The binder covered a surface where a helix of the target, a DUF5615 domain-containing protein from Nitrospira, lay beside several strands. Nonpolar side chains from both formed a patch bordered by charged residues. The binder was an 85-residue helical minibinder. All structures and binding effects described here were computed, not measured.

Target sequence: MKFLLDVCCSSHSLRRLLVECGHDVRLVSETDPRASDETVLAMAHEEGRVVITEDKDFGELIAVQRRPHSGIIRFLELSVSEQVTAMQEVLSHYRSELELRAVMVVTRGRIRVRPRT

Starting binder sequence: SSYYEEARRLLAQLSPEERAEFIEIMEDAAFFQFPGEEDLFEEEEDENGDEDAEEADERLDEDLDDFFETAVKFLRRFIARRRAA

Predicted structure:
Amino acid sequence: MKFLLDVCCSSHSLRRLLVECGHDVRLVSETDPRASDETVLAMAHEEGRVVITEDKDFGELIAVQRRPHSGIIRFLELSVSEQVTAMQEVLSHYRSELELRAVMVVTRGRIRVRPRT
Amino acid sequence: SSYYEEARRLLAQLSPEERAEFIEIMEDAAFFQFPGEEDLFEEEEDENGDEDAEEADERLDEDLDDFFETAVKFLRRFIARRRAA
Repeated sequence: MKFLLDVCCSSHSLRRLLVECGHDVRLVSETDPRASDETVLAMAHEEGRVVITEDKDFGELIAVQRRPHSGIIRFLELSVSEQVTAMQEVLSHYRSELELRAVMVVTRGRIRVRPRT
Repeated sequence: SSYYEEARRLLAQLSPEERAEFIEIMEDAAFFQFPGEEDLFEEEEDENGDEDAEEADERLDEDLDDFFETAVKFLRRFIARRRAA
């Protein structure tokens, strides 16, 4: 699949996991590190990329402003190692939901999923 | 909190139909922004750990303030859009 990692989620470990699993990964930090959340969302959707972020402010863009997207995963209060483990779980057990471009919110021990509207 | 009172005041300006529409918007936003909100109603027996109960109360108050501040922001935008139409 194709991913865009927001600056807050640009860890080497997370990127390495995704690349080694055969995914196409781009980093906001290497493209436009000053990009607004609106710009990040638009860039990702233009290329069919799932956004990976920690930032809650994407919620306003998708729920209130109803901007188009190609899937979003938000990590909340997870360390880098926890994010890697959680992403392995998502890719192993939630692949169908990702292919349907779902919105996912991931906390320690829990993955919450909503269909794209 | 002052944000709670402001949110109630703004909600009172909406018709029942407008309020229902806003509630759907806020539910979607809260899923993304405040994913622990439904856990507050169901008692998680194994997460009371070694944390100080007083510190846990302070975090809850801050989360609720953040939630209502966000609700006020979205309510003002929602009302402004409907008045412009």

At the start, the binder's second helix placed F31 on the target's strands and F32 between those strands and the target's helix. In the following loop, binder P35 also rested on the strands, while the binder's third helix met target E60 and V64. Each design below was made from, and compared with, the best one so far, called the baseline.

## Design 1: A29V+F31M+Q33Y+F74Y

The binder bearing A29V+F31M+Q33Y+F74Y was predicted to underperform the baseline by a wide margin. Binder F31 had lain across target V103, V105 and R112 through R114, Q33 had hydrogen-bonded to the backbone of target K56, and F74 had touched target E60 and V64. The variant could not be placed reliably, and no single mutation could be blamed.

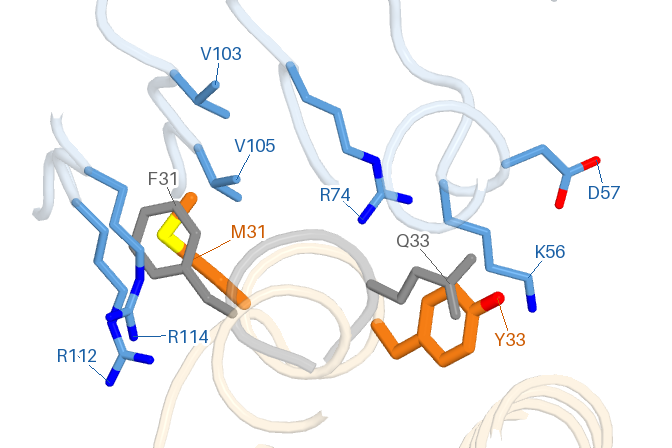
F31M and Q33Y near target K56, V103, V105 and R114, with old side chains in gray, new ones in orange and target residues in blue. Throughout, dashed lines are the polar contacts of just the one model drawn; the text goes by what most predictions agree on, which may be fewer bonds.

## Design 2: I25V

Predicted binding after I25V was worse than that of the baseline. Valine, one carbon smaller, still touched target V64 from the second helix. Elsewhere, binder F32 lost contact with target I62 and binder R77 gained packing against target E60, suggesting a small shift in how the binder sat.

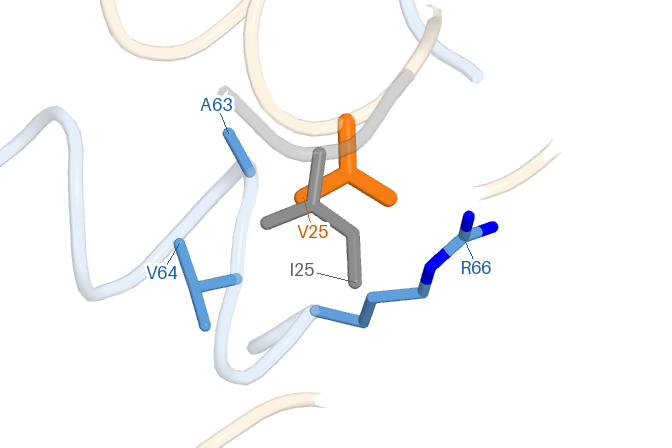
I25V beside target A63, V64 and R66.

## Design 3: E27Q+Q33R+R77E+R81K

For E27Q+Q33R+R77E+R81K, the computed result was a loss in binding relative to the baseline. No dependable bound structure emerged. Charge repulsion may have contributed: R77E put an acid where the binder had formed a salt bridge with target E60, and Q33R put a positive charge at a position next to target K56.

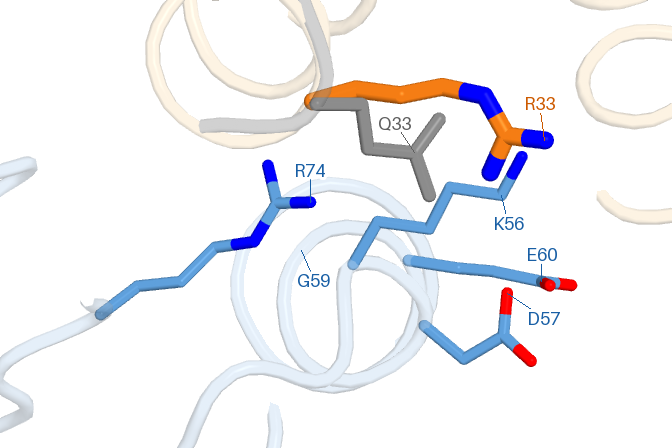
Q33R with target K56, D57, E60 and R74.

## Design 4: P35Q

The P35Q binder underperformed the baseline in the prediction. The loop proline had nestled against target L76, V105 and R112, and with glutamine the binding arrangement was uncertain. Proline offers a compact nonpolar ring and restrains the backbone, so a flexible polar replacement may have cost both packing and loop shape.

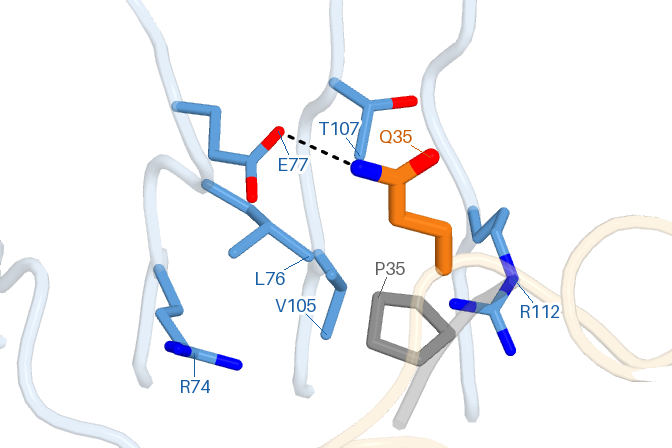
P35Q with target L76, V105, T107 and R112.

## Design 5: F32L

Binding after F32L was predicted to be far worse than the baseline's. Binder F32 had reached K56, F58, G59 and I62 on the target's helix and I72, R74, V103 and V105 on its strands. The leucine variant had no convincing placement. Since leucine is also nonpolar, the size and flat shape of the ring probably mattered.

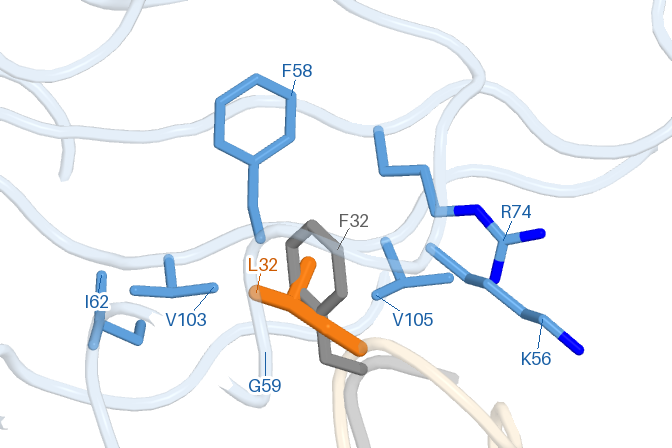
F32L among target F58, G59, I62, R74 and V103.

## Design 6: R77K

For R77K, the modelled result was a gain in binding over the baseline. Arginine and lysine at this third-helix position both formed a salt bridge with target E60, so the contacts did not explain the difference. R77K was carried forward.

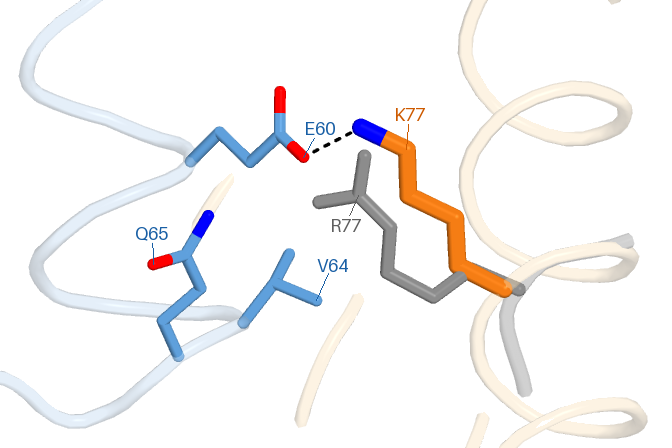
R77K with target E60, V64 and Q65.

## Design 7: I25V

The binder bearing I25V, now alongside K77, was predicted to underperform the new baseline. Either side chain touched target V64, and no other contact changed. The smaller valine may have fitted less snugly in this setting, though the contacts showed no clear cause.

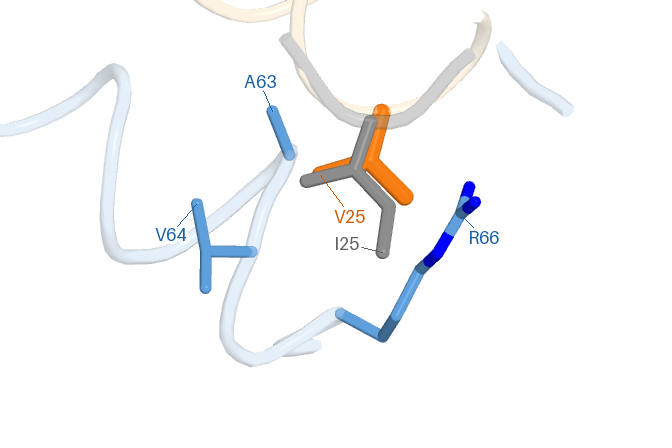
I25V near target A63, V64 and R66.

## Design 8: D28E

Predicted binding after D28E was better than that of the baseline. Aspartate on the second helix had formed a salt bridge with target R114. Glutamate instead lay against target A63 and R114 and paired with target R66. Its extra methylene plausibly supplied reach and packing while preserving a charge suited to the nearby arginines. Backbone hydrogen bonds from binder E27 to target R114 and binder Q33 to target R74 were lost, but D28E joined the baseline.

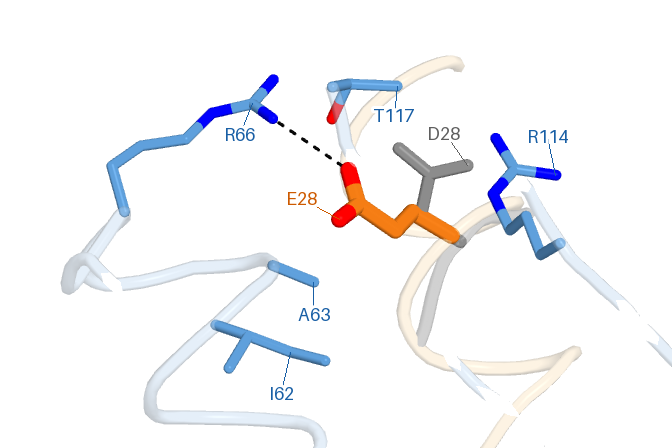
D28E with target A63, R66 and R114.

## Design 9: I25L+E28I+A29K+F31Y

For I25L+E28I+A29K+F31Y, the prediction was a large loss in binding relative to the baseline. The complex was too uncertain to interpret, but the chemistry suggested several causes. E28I removed the charge that paired with target R66, A29K put a long side chain close to target G59 and A63, and F31Y added a hydroxyl to a ring lying on target valines.

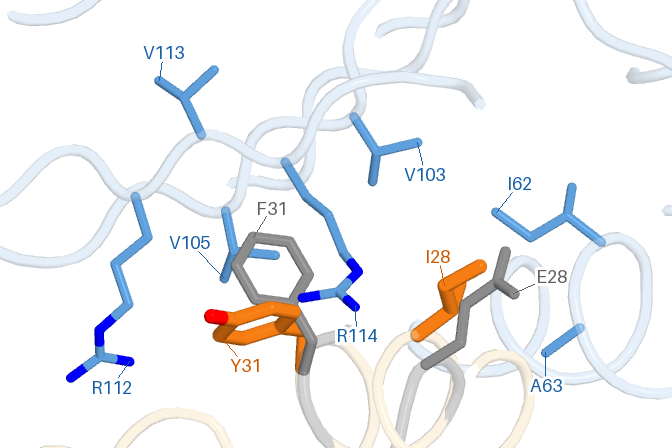
F31Y and E28I with target A63, V103, V105 and R114.

## Design 10: E28L+F32L+Q33R+E38L

The binder bearing E28L+F32L+Q33R+E38L fell far short of the baseline in predicted binding. The leucines at binder positions 28 and 38 gave up salt bridges with target R66 and R110, respectively. Binder L32 stayed in the pocket but no longer packed against target K56 and R74. Binder R33 paired with target D57, yet also approached the like charge of target K56. New contacts, including a salt bridge from binder E21 to target R66, evidently did not compensate.

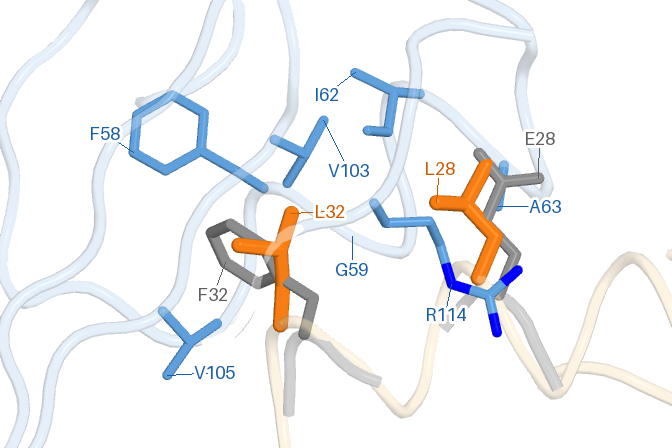
F32L and E28L with target F58, I62, A63, V103 and R114.

## Design 11: I25V+Q33I+E44H+R81M

Binding after I25V+Q33I+E44H+R81M was computed to be better than the baseline's. Binder I33 kept the contact with target K56, added target G59 and restored the backbone hydrogen bond to target R74. Binder M81 rested on target Q65, replacing arginine's hydrogen bond to the backbone of target V64. Binder K77 traded its salt bridge with target E60 for packing on Q65. Binder V25 still touched target V64, and position 44 made no lasting contact before or after.

Because I25V alone had been unfavorable in earlier settings, the new nonpolar packing at 33 and 81 was a plausible source of the gain, though neither was tested separately. All four mutations were carried forward.

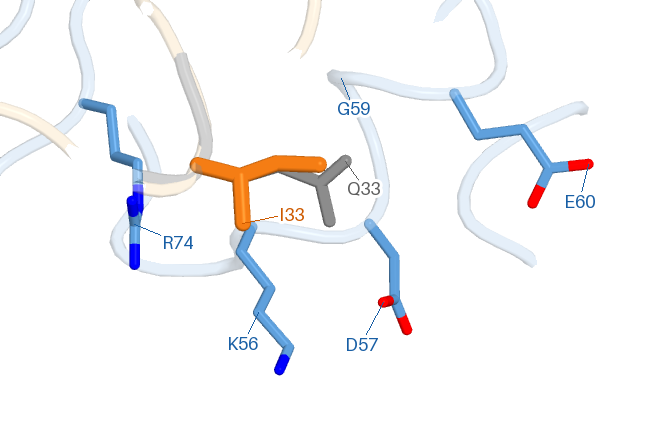
Q33I with target K56, G59 and R74.

## Design 12: E27P

For E27P, the computed result was a large loss in binding relative to the baseline. Binder E27 had only grazed target R114, yet the variant could not be positioned with confidence. Proline lacks the amide hydrogen needed within a helix, so it probably distorted the segment presenting binder F31 and F32.

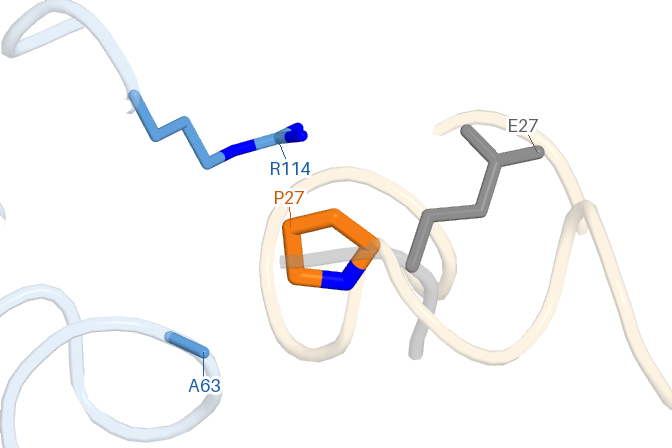
E27P, laid onto the earlier design's pose, near target A63 and R114.

## Design 13: E24Q

The E24Q binder was predicted to perform about like the baseline. Glutamate had only brushed target R114, and glutamine made no stable contact, suggesting that this second-helix charge mattered little. Binder P35 lost its contact with target R112 at no evident cost. The mutation was not kept.

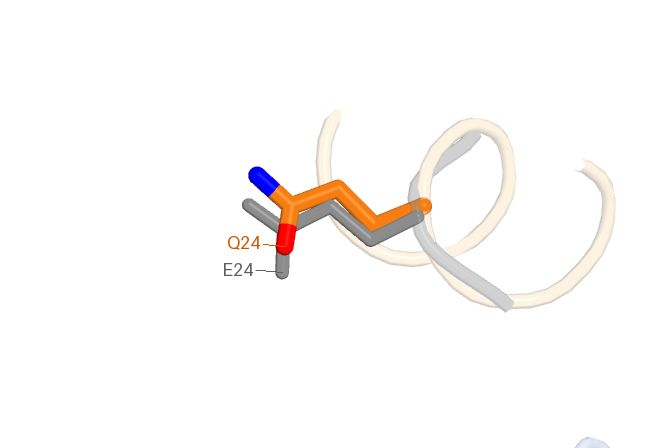
E24Q, with no target residue close enough to be drawn.

## Design 14: E28Y+F32E+I33Y+M81H

Modelled binding after E28Y+F32E+I33Y+M81H was far worse than that of the baseline. Binder E32 formed a salt bridge with target R74 and touched V105, but abandoned the ring's contacts, including target F58, I72 and V103. Binder Y33 only skimmed the surface, and binder K73 and F74 lost hold of target E60. Broader packing by binder Y28 and H81 did not rescue the design. Emptying the nonpolar pocket was a likely contributor.

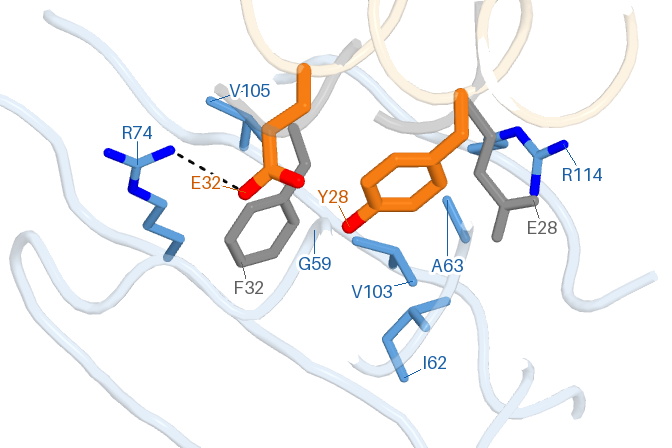
F32E and E28Y with target I62, A63, R74, V103 and R114.

## Design 15: E24I+V25A+F31L+K77R

For E24I+V25A+F31L+K77R, the prediction was a steep loss in binding against the baseline. Binder L31 touched only target R114, where phenylalanine had also covered V103, V105, R112 and V113. Binder I24 hardly met the target, A25 still reached target V64, and R77 regained the salt bridge with target E60. Lost coverage of the strands seemed the likeliest cause, although F31L was not isolated.

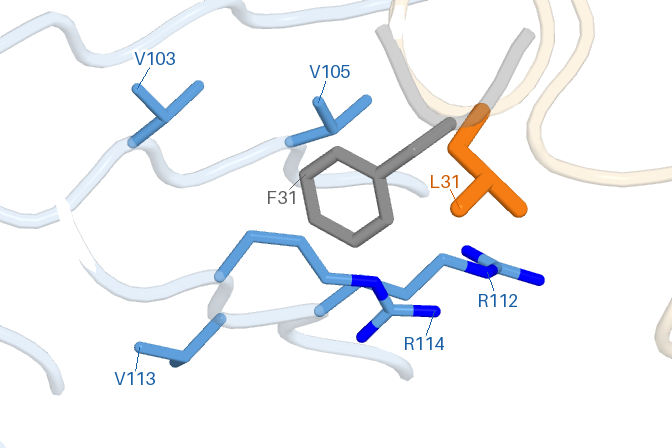
F31L with target V103, V105, R112, V113 and R114.

## Design 16: F32H

The binder bearing F32H was expected to bind far less well than the baseline. No trustworthy bound arrangement was found. Histidine is flat and aromatic, but smaller and more polar than phenylalanine. Together with F32L, this suggested that the pocket lined by target F58, I72 and V103 preferred a ring that was both large and nonpolar.

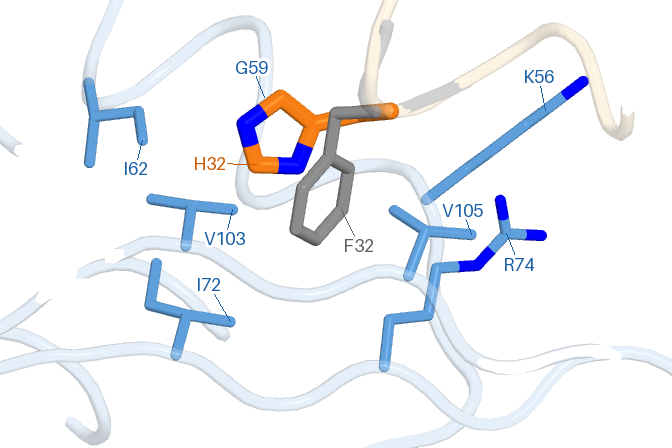
F32H among target K56, G59, I72, R74 and V103.

## Design 17: E24Q+E27P+E54A+D63E

Predicted binding after E24Q+E27P+E54A+D63E was much worse than the baseline's. The variant's placement was unresolved. Binder E54 and D63, on the third helix, had made no persistent target contact, and E24Q alone had been roughly neutral. E27P had caused a large loss by itself, so disruption of the second helix was the simplest inference.

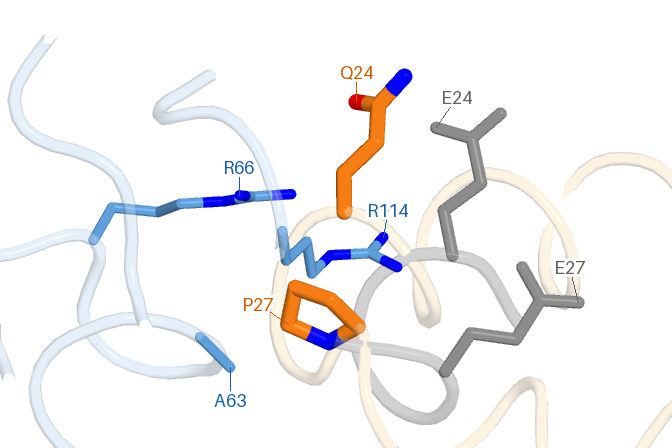
E27P and E24Q, laid onto the earlier design's pose, near target A63, R66 and R114.

## Design 18: L11V

For L11V, the computed binding result was approximate parity with the baseline. Neither side chain at this first-helix position engaged the target. Binder F31 and F34 gained backbone hydrogen bonds to target R112, while binder I33 and P35 lost some packing, changes that may have offset each other. The baseline was unchanged.

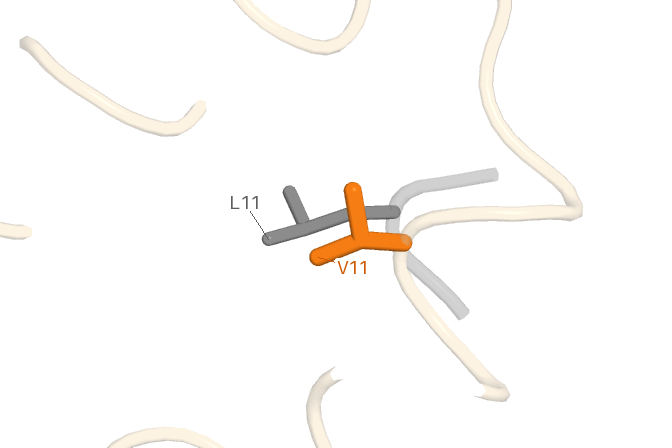
L11V, with no target residue near enough to be shown.

## Design 19: F31Q+I33V+P35V+E38R

The binder bearing F31Q+I33V+P35V+E38R greatly underperformed the baseline in the prediction. Binder Q31 hydrogen-bonded to target R114 but lost the ring's other strand contacts. Binder V33 no longer reached target G59, and V35 missed target L76 and T107. The charge reversal E38R removed a salt bridge with target R112, and binder K73 lost its pairing with target E60. Any of these losses could have contributed.

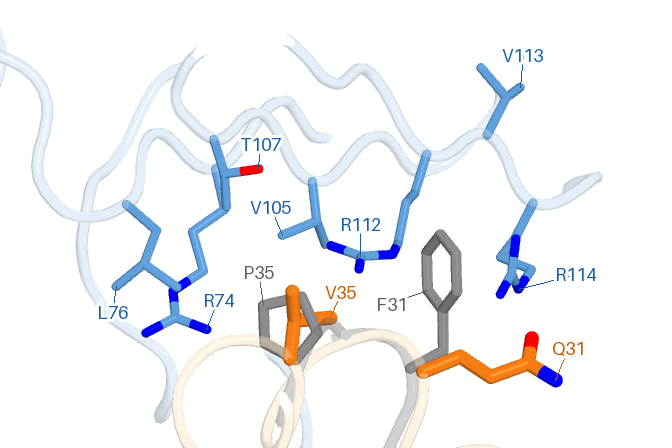
F31Q and P35V with target L76, V105, T107, R112 and R114.

## What the predictions favored

The best binder overall was Design 11, carrying I25V+D28E+Q33I+E44H+R77K+R81M relative to the start. It was predicted to bind far better than the starting design, and its interface was modelled with confidence.

Final binder sequence: SSYYEEARRLLAQLSPEERAEFIEVMEEAAFFIFPGEEDLFEEHEDENGDEDAEEADERLDEDLDDFFETAVKFLRKFIAMRRAA

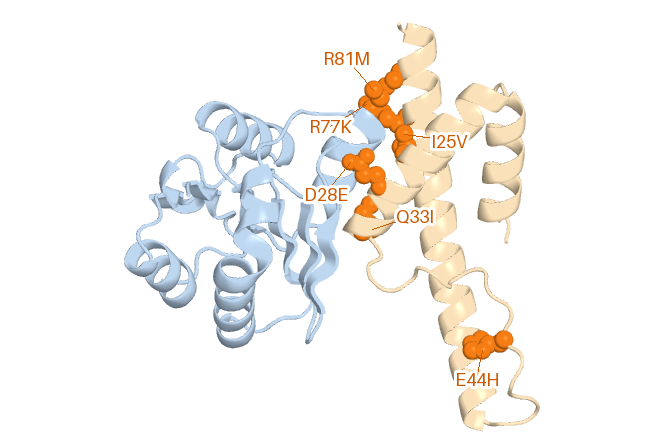
The whole final complex, with the target in pale blue, the binder in pale orange and side chains that differ from the start as orange spheres.

The predictions favored a nonpolar core made of binder F32 in the pocket between the target's helix and strands, F31 across the strands, and P35 beside target L76 and V105. Single mutations supported F32 and P35, whereas the case for F31 rested on its contacts and on combined mutations.

Around that core, they favored glutamate over aspartate at binder position 28, near target A63 and R114, and lysine over arginine at 77. Both ended up contributing packing rather than salt bridges. Nonpolar I33 and M81 were favored as part of a group that also included V25, although isoleucine did better at 25 when that position was changed alone. At the rim, the best design matched charges, pairing binder E38 with target R112 and binder K73 with target E60.

The predictions argued against smaller or more polar replacements for either core phenylalanine, glutamine in place of the loop proline, and proline at position 27 in the second helix. Less certainly, since these appeared only in combinations, they also disfavored arginine or tyrosine at 33 and charge reversals at 38 and 77.